The target was a thioredoxin from leotiomyceta, with this sequence: MSNVVTLKDKAEFDELLKSGRPVAVQAHAEWCGPCKAISPIFEKHSSNTSYSDIVFARFDTDEVADLSQELGIRSIPAFFAFKDGNKVDGVTGANPPALEALLKGLKAPNAEA

The starting design was a 73-residue minibinder: NIVTYDFRVRLDLRRGIYIVDIRRRKRDDNGEESEVLAHYFFPYDPGRSDDEIRRIAREMLEEFVRENRDADQ

Predicted complex (target, then binder):
């Protein structure tokens, strides 16, 4: 049902970026109500075959504080898009249309009819 | 219909931060609904006045609205 990888530390994040595949990352926390509202939407996208080339990941900002600091997380939920190890897009807040736009920008043009 | 945004600030001493809840309120002829869309945060500092804390939170609200205005289209 869900293909979202839960990152336990910064090293796992660094390894995902080396894969050569686009990466979509959710920053969240257990106490975050809007995170709970949008997480199922992110999970549903992770199983959408239109996004099969994208690596979906998430991390808890309380558990992985060094990654949170490195990414400059000032708000949650937050979503980040990475290509070739570089951030290319971001979404702040529980905004499903903006999240979908971020994912569409990560997949290859004309990958689906 | 009318869409407005506000904030509320709360202190989380365990994490050493202020948390700013960003709430969207939608009102039409049939009623009103509201939803928290994001939590911003910044470091706890006992030397900050309430007025300074509110100013910081207001700036975060304004940033959120700017970043999310086009996506509501």
């Amino acid at each position: 049902m869900s293909n979202v990888v839960t990152l336990k530390d910064k090293a796992e994040f660094d390894e995902l970026l080396k894969s050569g595949r686009p990466v979509a990352v959710q920053a969240h926390a257990e106490w975050c109500g809007p995170c709970k509202a949008i997480s199922p939407i992110f999970e549903k996208h992770s199983s959408n075959t239109s996004y099969s080339d994208i690596v979906f990941a998430r991390f808890d900002t309380d558990e992985v504080a060094d990654l949170s600091q490195e990414l400059g997380i000032r708000s949650i939920p937050a979503f980040f898009a990475f290509k070739d190890g570089n951030k290319v897009d971001g979404v702040t807040g529980a905004n499903p249309p903006a999240l979908e736009a971020l994912l569409k920008g990560l997949k290859a043009p004309n990958a689906e009819a | 219909n009318i869409v407005t945004y506000d904030f509320r600030v709360r202190l989380d001493l365990r994490r050493g931060i202020y948390i700013v809840d960003i709430r969207r309120r939608k009102r039409d002829d049939n009623g009103e609904e509201s939803e928290v869309l994001a939590h911003y945060f910044f470091p706890y500092d006992p030397g900050r006045s309430d007025d300074e804390i509110r100013r910081i939170a207001r700036e975060m609200l304004e940033e959120f609205v700017r970043e999310n205005r086009d996506a509501d289209q």

The site lay around the target's W31, C32, G33 and P34, and took in the acidic D62 and the loops from I73 to P77 and from G93 to N95, along with T92 and P97. The binder's third strand ran along it, with backbone hydrogen bonds from binder L37, H39 and F41 to target A94, I76 and R74, respectively. Binder R15 formed a salt bridge with target D62, as did binder E63 with target R74, while the binder's F64, E67 and N68 met target T92.

All the structures and binding effects that follow came from computation, and none was measured. Each candidate was made from the best design so far, called the parent sequence.

## Candidate 1

With I19V/E63P/A71E, the design was expected to be a much weaker binder. V19 still lay against target W31, and E71 reached target P97. However, P63 lost the salt bridge to target R74, and binder E67 and N68 lost their hydrogen bonds to target T92. Proline in a helix may have disturbed that whole stretch, though it was not tested alone.

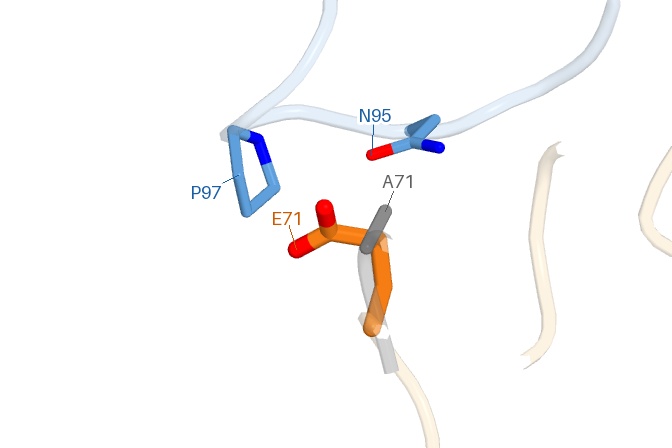
A71E near target N95 and P97, with the old binder laid onto the new pose, the old side chain in gray, the new one in orange and target residues in blue. Throughout, dashed lines are the polar contacts of just the one model drawn; the text goes by what most predictions agree on, which may be fewer bonds.

## Candidate 2

R10T/V36F/F41Q also gave a far weaker predicted binder, one that could not be placed reliably on the target. In the parent sequence, R10 had grazed target W31, V36 had rested on target P34, and F41 had covered target I73 through I76. Losing that aromatic cover or crowding P34 could have been responsible.

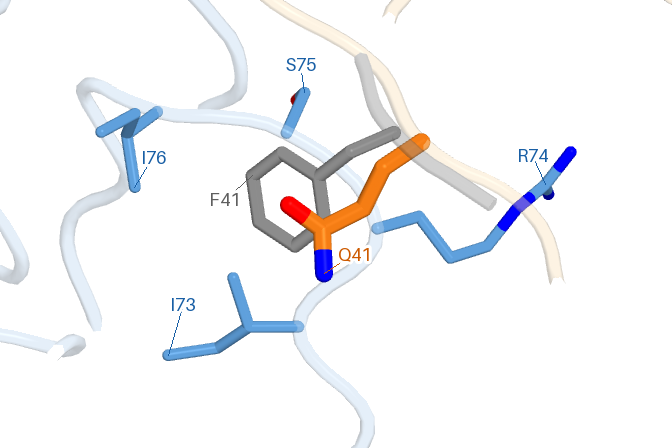
F41Q beside target I73, R74, S75 and I76.

## Candidate 3

Next came R15W/L37Q/Y40F, expected to be a much weaker binder. Again, no trustworthy bound arrangement emerged. The mutations removed the charge that had paired with target D62, put a polar side chain opposite target A94, and took the hydroxyl from the tyrosine lying on target S75 and T92. Their effects could not be separated.

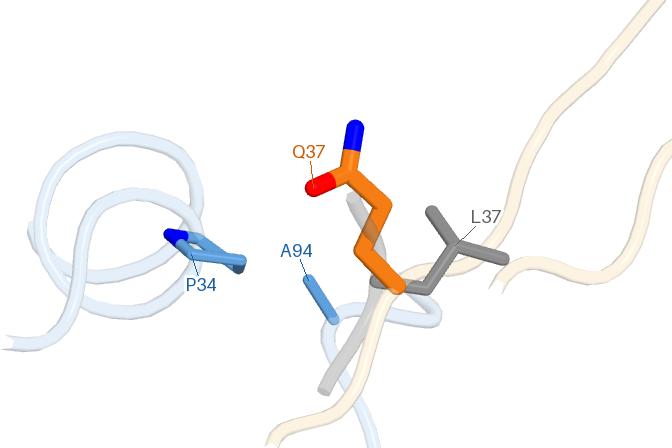
L37Q with target P34 and A94.

## Candidate 4

The prediction for Y40R/F64E/A71D was a far weaker binder, and its position on the target was uncertain. Binder Y40 and F64 had both leaned on target T92, while A71 had only brushed the target around N95. Exchanging aromatic rings for charges plausibly undermined this packing.

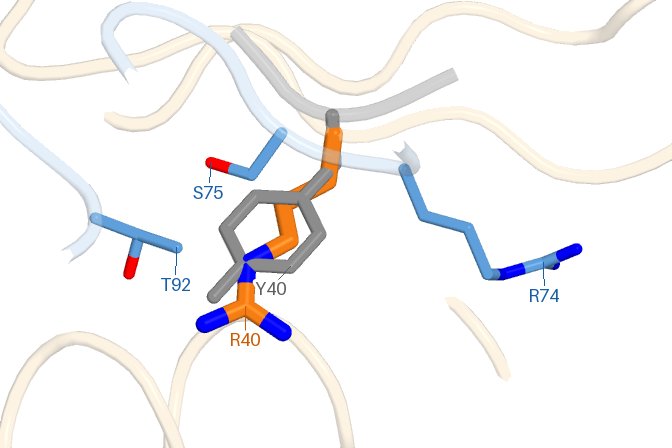
Y40R with target R74, S75 and T92.

## Candidate 5

I17R/H39N/A71L was expected to be a stronger binder, and it became the parent sequence. On the second strand, I17 had made no lasting contact, whereas R17 lay against target W31 and formed a salt bridge with target D62. Arginine suits such a spot, offering a long chain to the ring and a positive tip to the acid. Binder R15 left W31 but stayed paired with D62.

N39 gave up histidine's contact with target C32, keeping those with W31 and P34 and the backbone bond to I76. The larger L71 settled against target N95. The new salt bridge was an appealing explanation, but the gain belonged to the three mutations together.

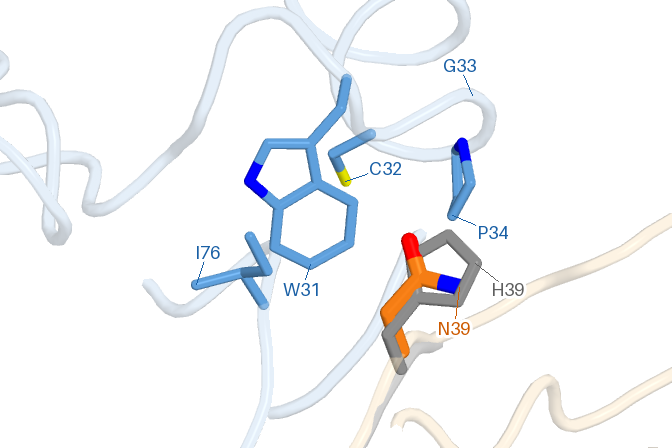
H39N among target W31, C32, G33, P34 and I76.

## Candidate 6

L37R/E67I made for a weaker predicted binder than the new parent sequence. R37 kept the backbone bond to target A94 and touched target P34, while binder V36 shifted from P34 to target G93. I67 could rest on target T92 but could not replace glutamate's hydrogen bond. Binder F41 also lost target I73 and its backbone bond to R74, suggesting that the strand sat less well.

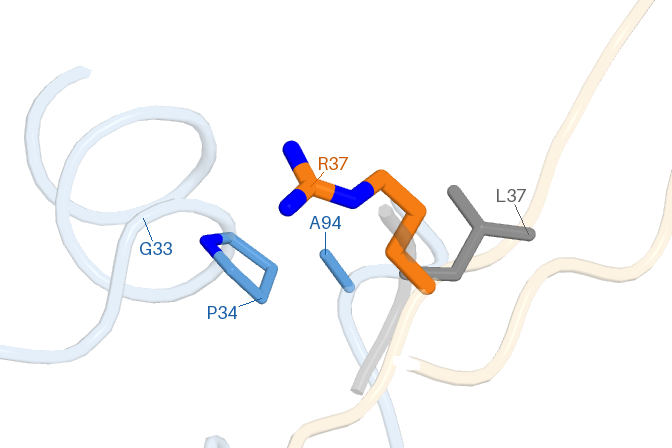
L37R near target G33, P34 and A94.

## Candidate 7

A weaker binder was expected from N39W/Y40N/L71N. The large W39 added packing against target C32 and I76, and N40 hydrogen-bonded to target S75. Yet N71 let go of target N95, and binder F41 no longer lay on target I73, R74 or S75. The local gains apparently did not repay those losses.

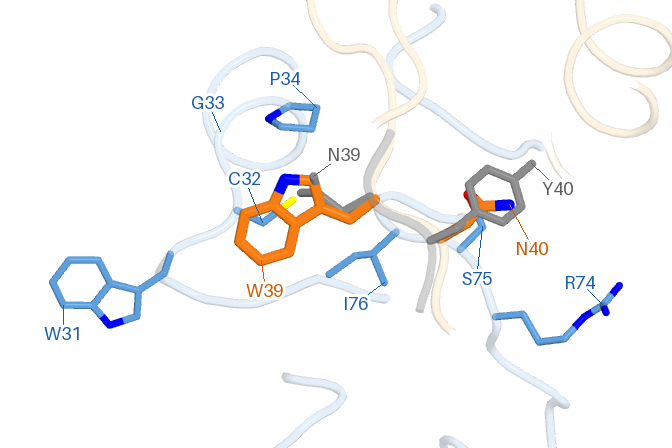
N39W/Y40N with target W31 through P34 and R74 through I76.

## Candidate 8

L37V/D70Y was likewise predicted to be a weaker binder. V37 preserved the backbone bond to target A94, and Y70 lacked even the faint contact that D70 had made with target N95. These small differences did not explain the result.

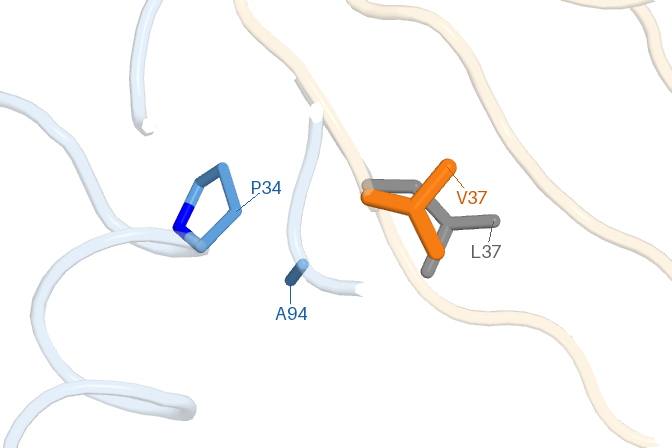
L37V beside target P34 and A94.

## Candidate 9

For R15E/R17L/D70Y, the expectation was a weaker binder. E15 and L17 both touched target W31, but the salt bridges to target D62 were gone, and E15 put a negative charge beside that acid. Y70 only skimmed target N95, and binder N68 lost its hydrogen bonds to target T92 and N95. The charge mismatch was a likely contributor, although D70Y had also appeared in the previous candidate.

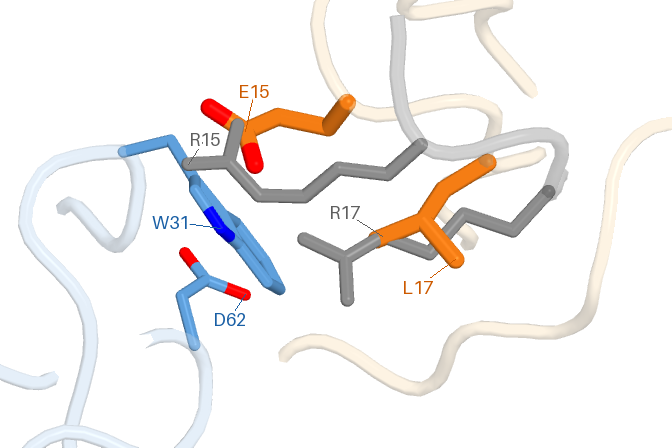
R15E/R17L with target W31 and D62.

## Candidate 10

The pair L37I/L71F yielded a weaker binder in the prediction. I37 held the backbone bond to target A94, but F71 did not take over leucine's place on target N95. Binder F41 lost target I73, and binder N68 lost its bond to the backbone of target T92. Keeping both positions hydrophobic was not enough, so shape may have mattered at one or both.

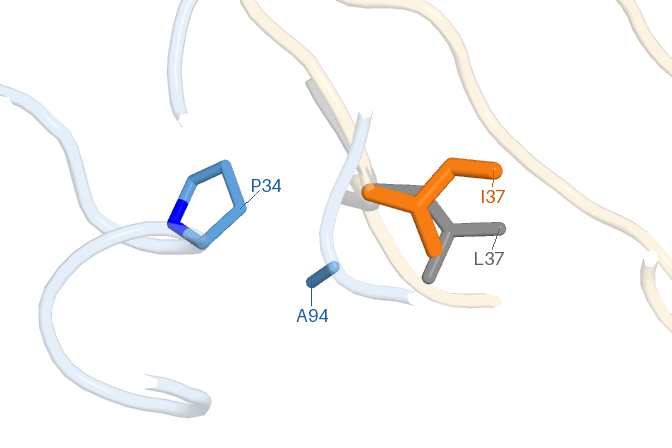
L37I next to target P34 and A94.

## Candidate 11

Carrying F41Q/F64M/L71Q, the design was expected to be a weaker binder. F41 had spanned target W31 and I73 through I76, but Q41 retained only W31 and lost the backbone bond to R74. Binder R15 also parted from target D62. M64 gained packing on target T92, and Q71 bonded to target N95 and touched A98, but these gains seemingly could not replace the ring.

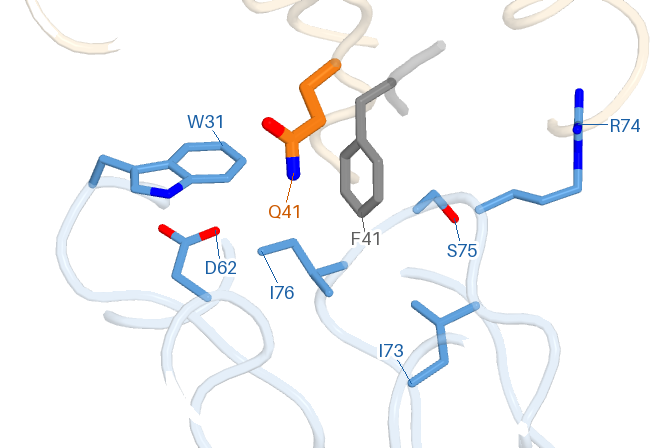
F41Q with target W31, D62 and I73 through I76.

## Candidate 12

I19V/A38S/F64Q came out as a much weaker predicted binder. The shorter V19 hardly reached target W31, and S38 remained as marginal as alanine had been. Q64 and binder E67 now bonded to the backbone of target T92, while binder N68 ceased to. Thinner packing on W31, or polar groups unsettling the binder's fold, might have contributed, but the contacts left the size of the drop unexplained.

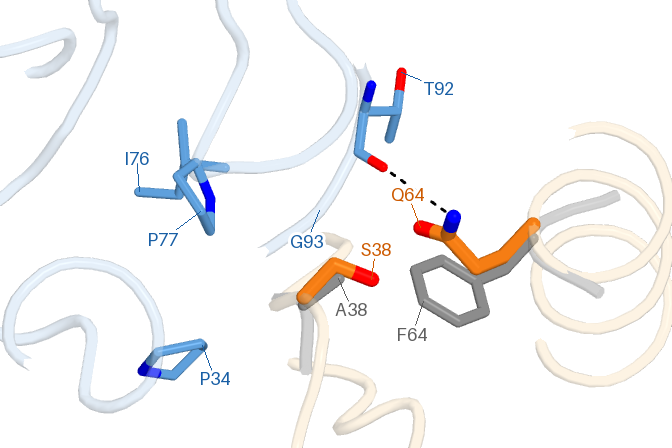
A38S/F64Q with target P34, I76, P77, T92 and G93.

## Candidate 13

N39W/E67D/D70Q was expected to bind about as strongly as the parent sequence, which was retained. W39 again added target C32 and I76, and binder F41 again lost packing, here on target I73 and R74. The shorter D67 no longer bonded to target T92, and Q70 made only glancing contacts. Both tryptophan candidates thus hinted that bulk at position 39 came at the expense of F41.

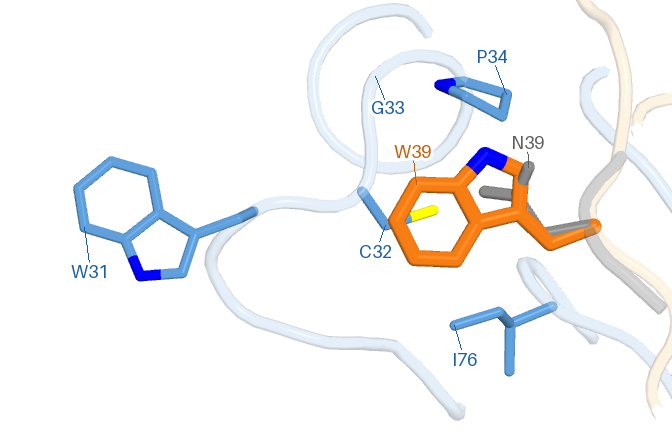
N39W among target W31, C32, G33, P34 and I76.

## Candidate 14

With N39F/Y40N/F41L, a weaker binder was predicted. F39 picked up target C32, and N40 hydrogen-bonded to target S75. L41 kept the backbone bond to target R74 but none of phenylalanine's packing, and binder E63 lost its salt bridge to R74. This suggested that backbone pairing alone was insufficient at position 41.

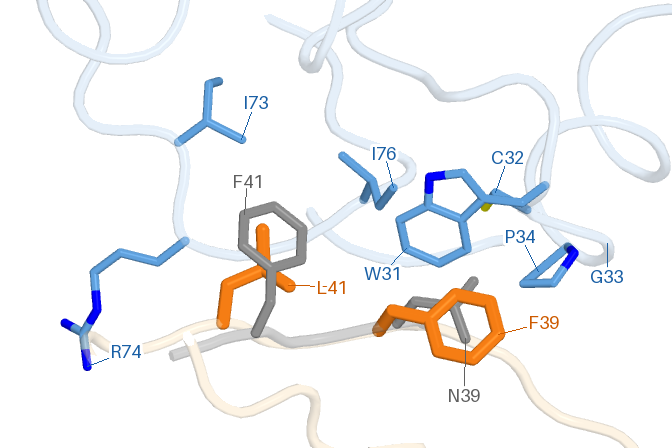
N39F/F41L with target W31 through P34, I73, R74 and I76.

## Candidate 15

N39S/L71Q was expected to be a far weaker binder. S39 still met target W31 and bonded to the backbone of I76, but it fell short of P34. Q71 only brushed target N95, where leucine had sat firmly. Lost packing may have mattered, though the changes looked modest for so large a decline.

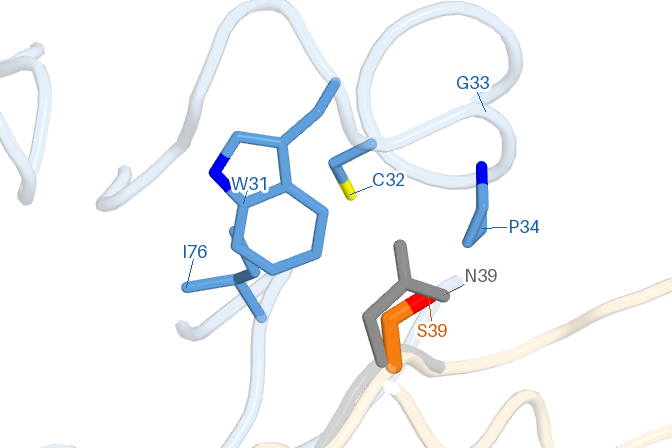
N39S near target W31, C32, G33, P34 and I76.

## Candidate 16

R17I/N39Q produced a weaker predicted binder. Q39 made the same contacts as asparagine, whereas the restored I17 lost the salt bridge to target D62 and scarcely met W31. Binder R15 returned to W31, and binder Y40 gained target R74. This pointed to a contribution from R17, without isolating it.

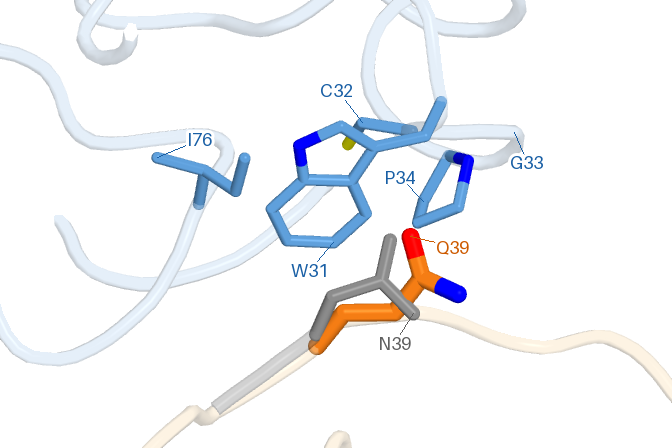
N39Q with target W31, C32, G33, P34 and I76.

## Candidate 17

With D51A/D72S, the design was expected to be a stronger binder, and it became the parent sequence. Neither position had a lasting target contact before or after, so direct contacts did not explain the gain. Alanine generally favors a helix more than aspartate does and may have steadied the helix at position 51. Removing negative charge could also have helped.

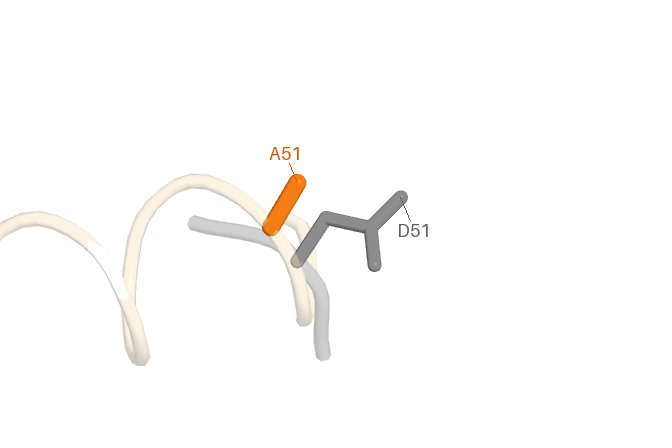
D51A, with no target residue close enough to be drawn.

## The resulting design

The best design overall was candidate 17, which carried I17R/H39N/D51A/A71L/D72S and was expected to be a much stronger binder than the start.

Its sequence was: NIVTYDFRVRLDLRRGRYIVDIRRRKRDDNGEESEVLANYFFPYDPGRSDAEIRRIAREMLEEFVRENRDLSQ

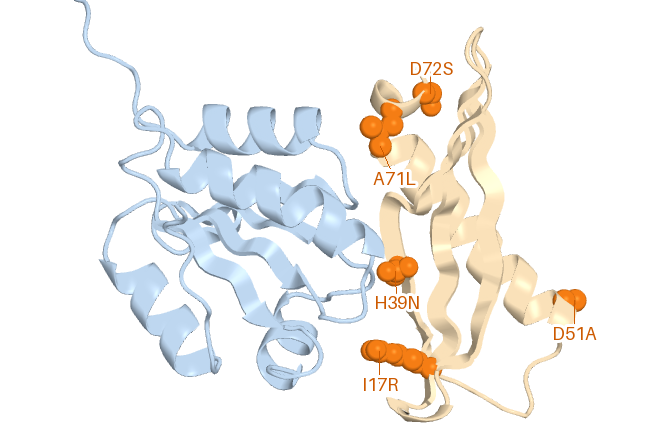
The whole final complex, with the target in pale blue, the binder in pale orange and the side chains that differ from the start as orange spheres.

## What this target wanted

The predictions favored a binder strand whose positions 37, 39 and 41 paired with the backbone of target A94, I76 and R74. Along it, they favored leucine at 37, tyrosine at 40 against target S75 and T92, and phenylalanine at 41 across target I73 through I76. Asparagine at 39 reached target W31 and P34, supported by binder I19 on W31 and V36 on P34. Tryptophan at 39 was tolerated in one combination.

Around that strand, the predictions favored arginines at binder 15 and 17 facing target D62, and glutamate at 63 facing target R74. In the final model, binder F64, E67 and N68 held target T92, while target N95 received hydrogen bonds from binder N68 and D70 and packing from L71.

The disfavored candidates included those with an acid near target D62, proline in the binder's helix, a shorter side chain at 19, serine at 39, or any tested replacement at 37, 40, 41 or 64. Because mutations always came in groups, these preferences remained inferences. Added contacts often brought no predicted gain when existing ones, particularly those of binder F41, were lost along the way.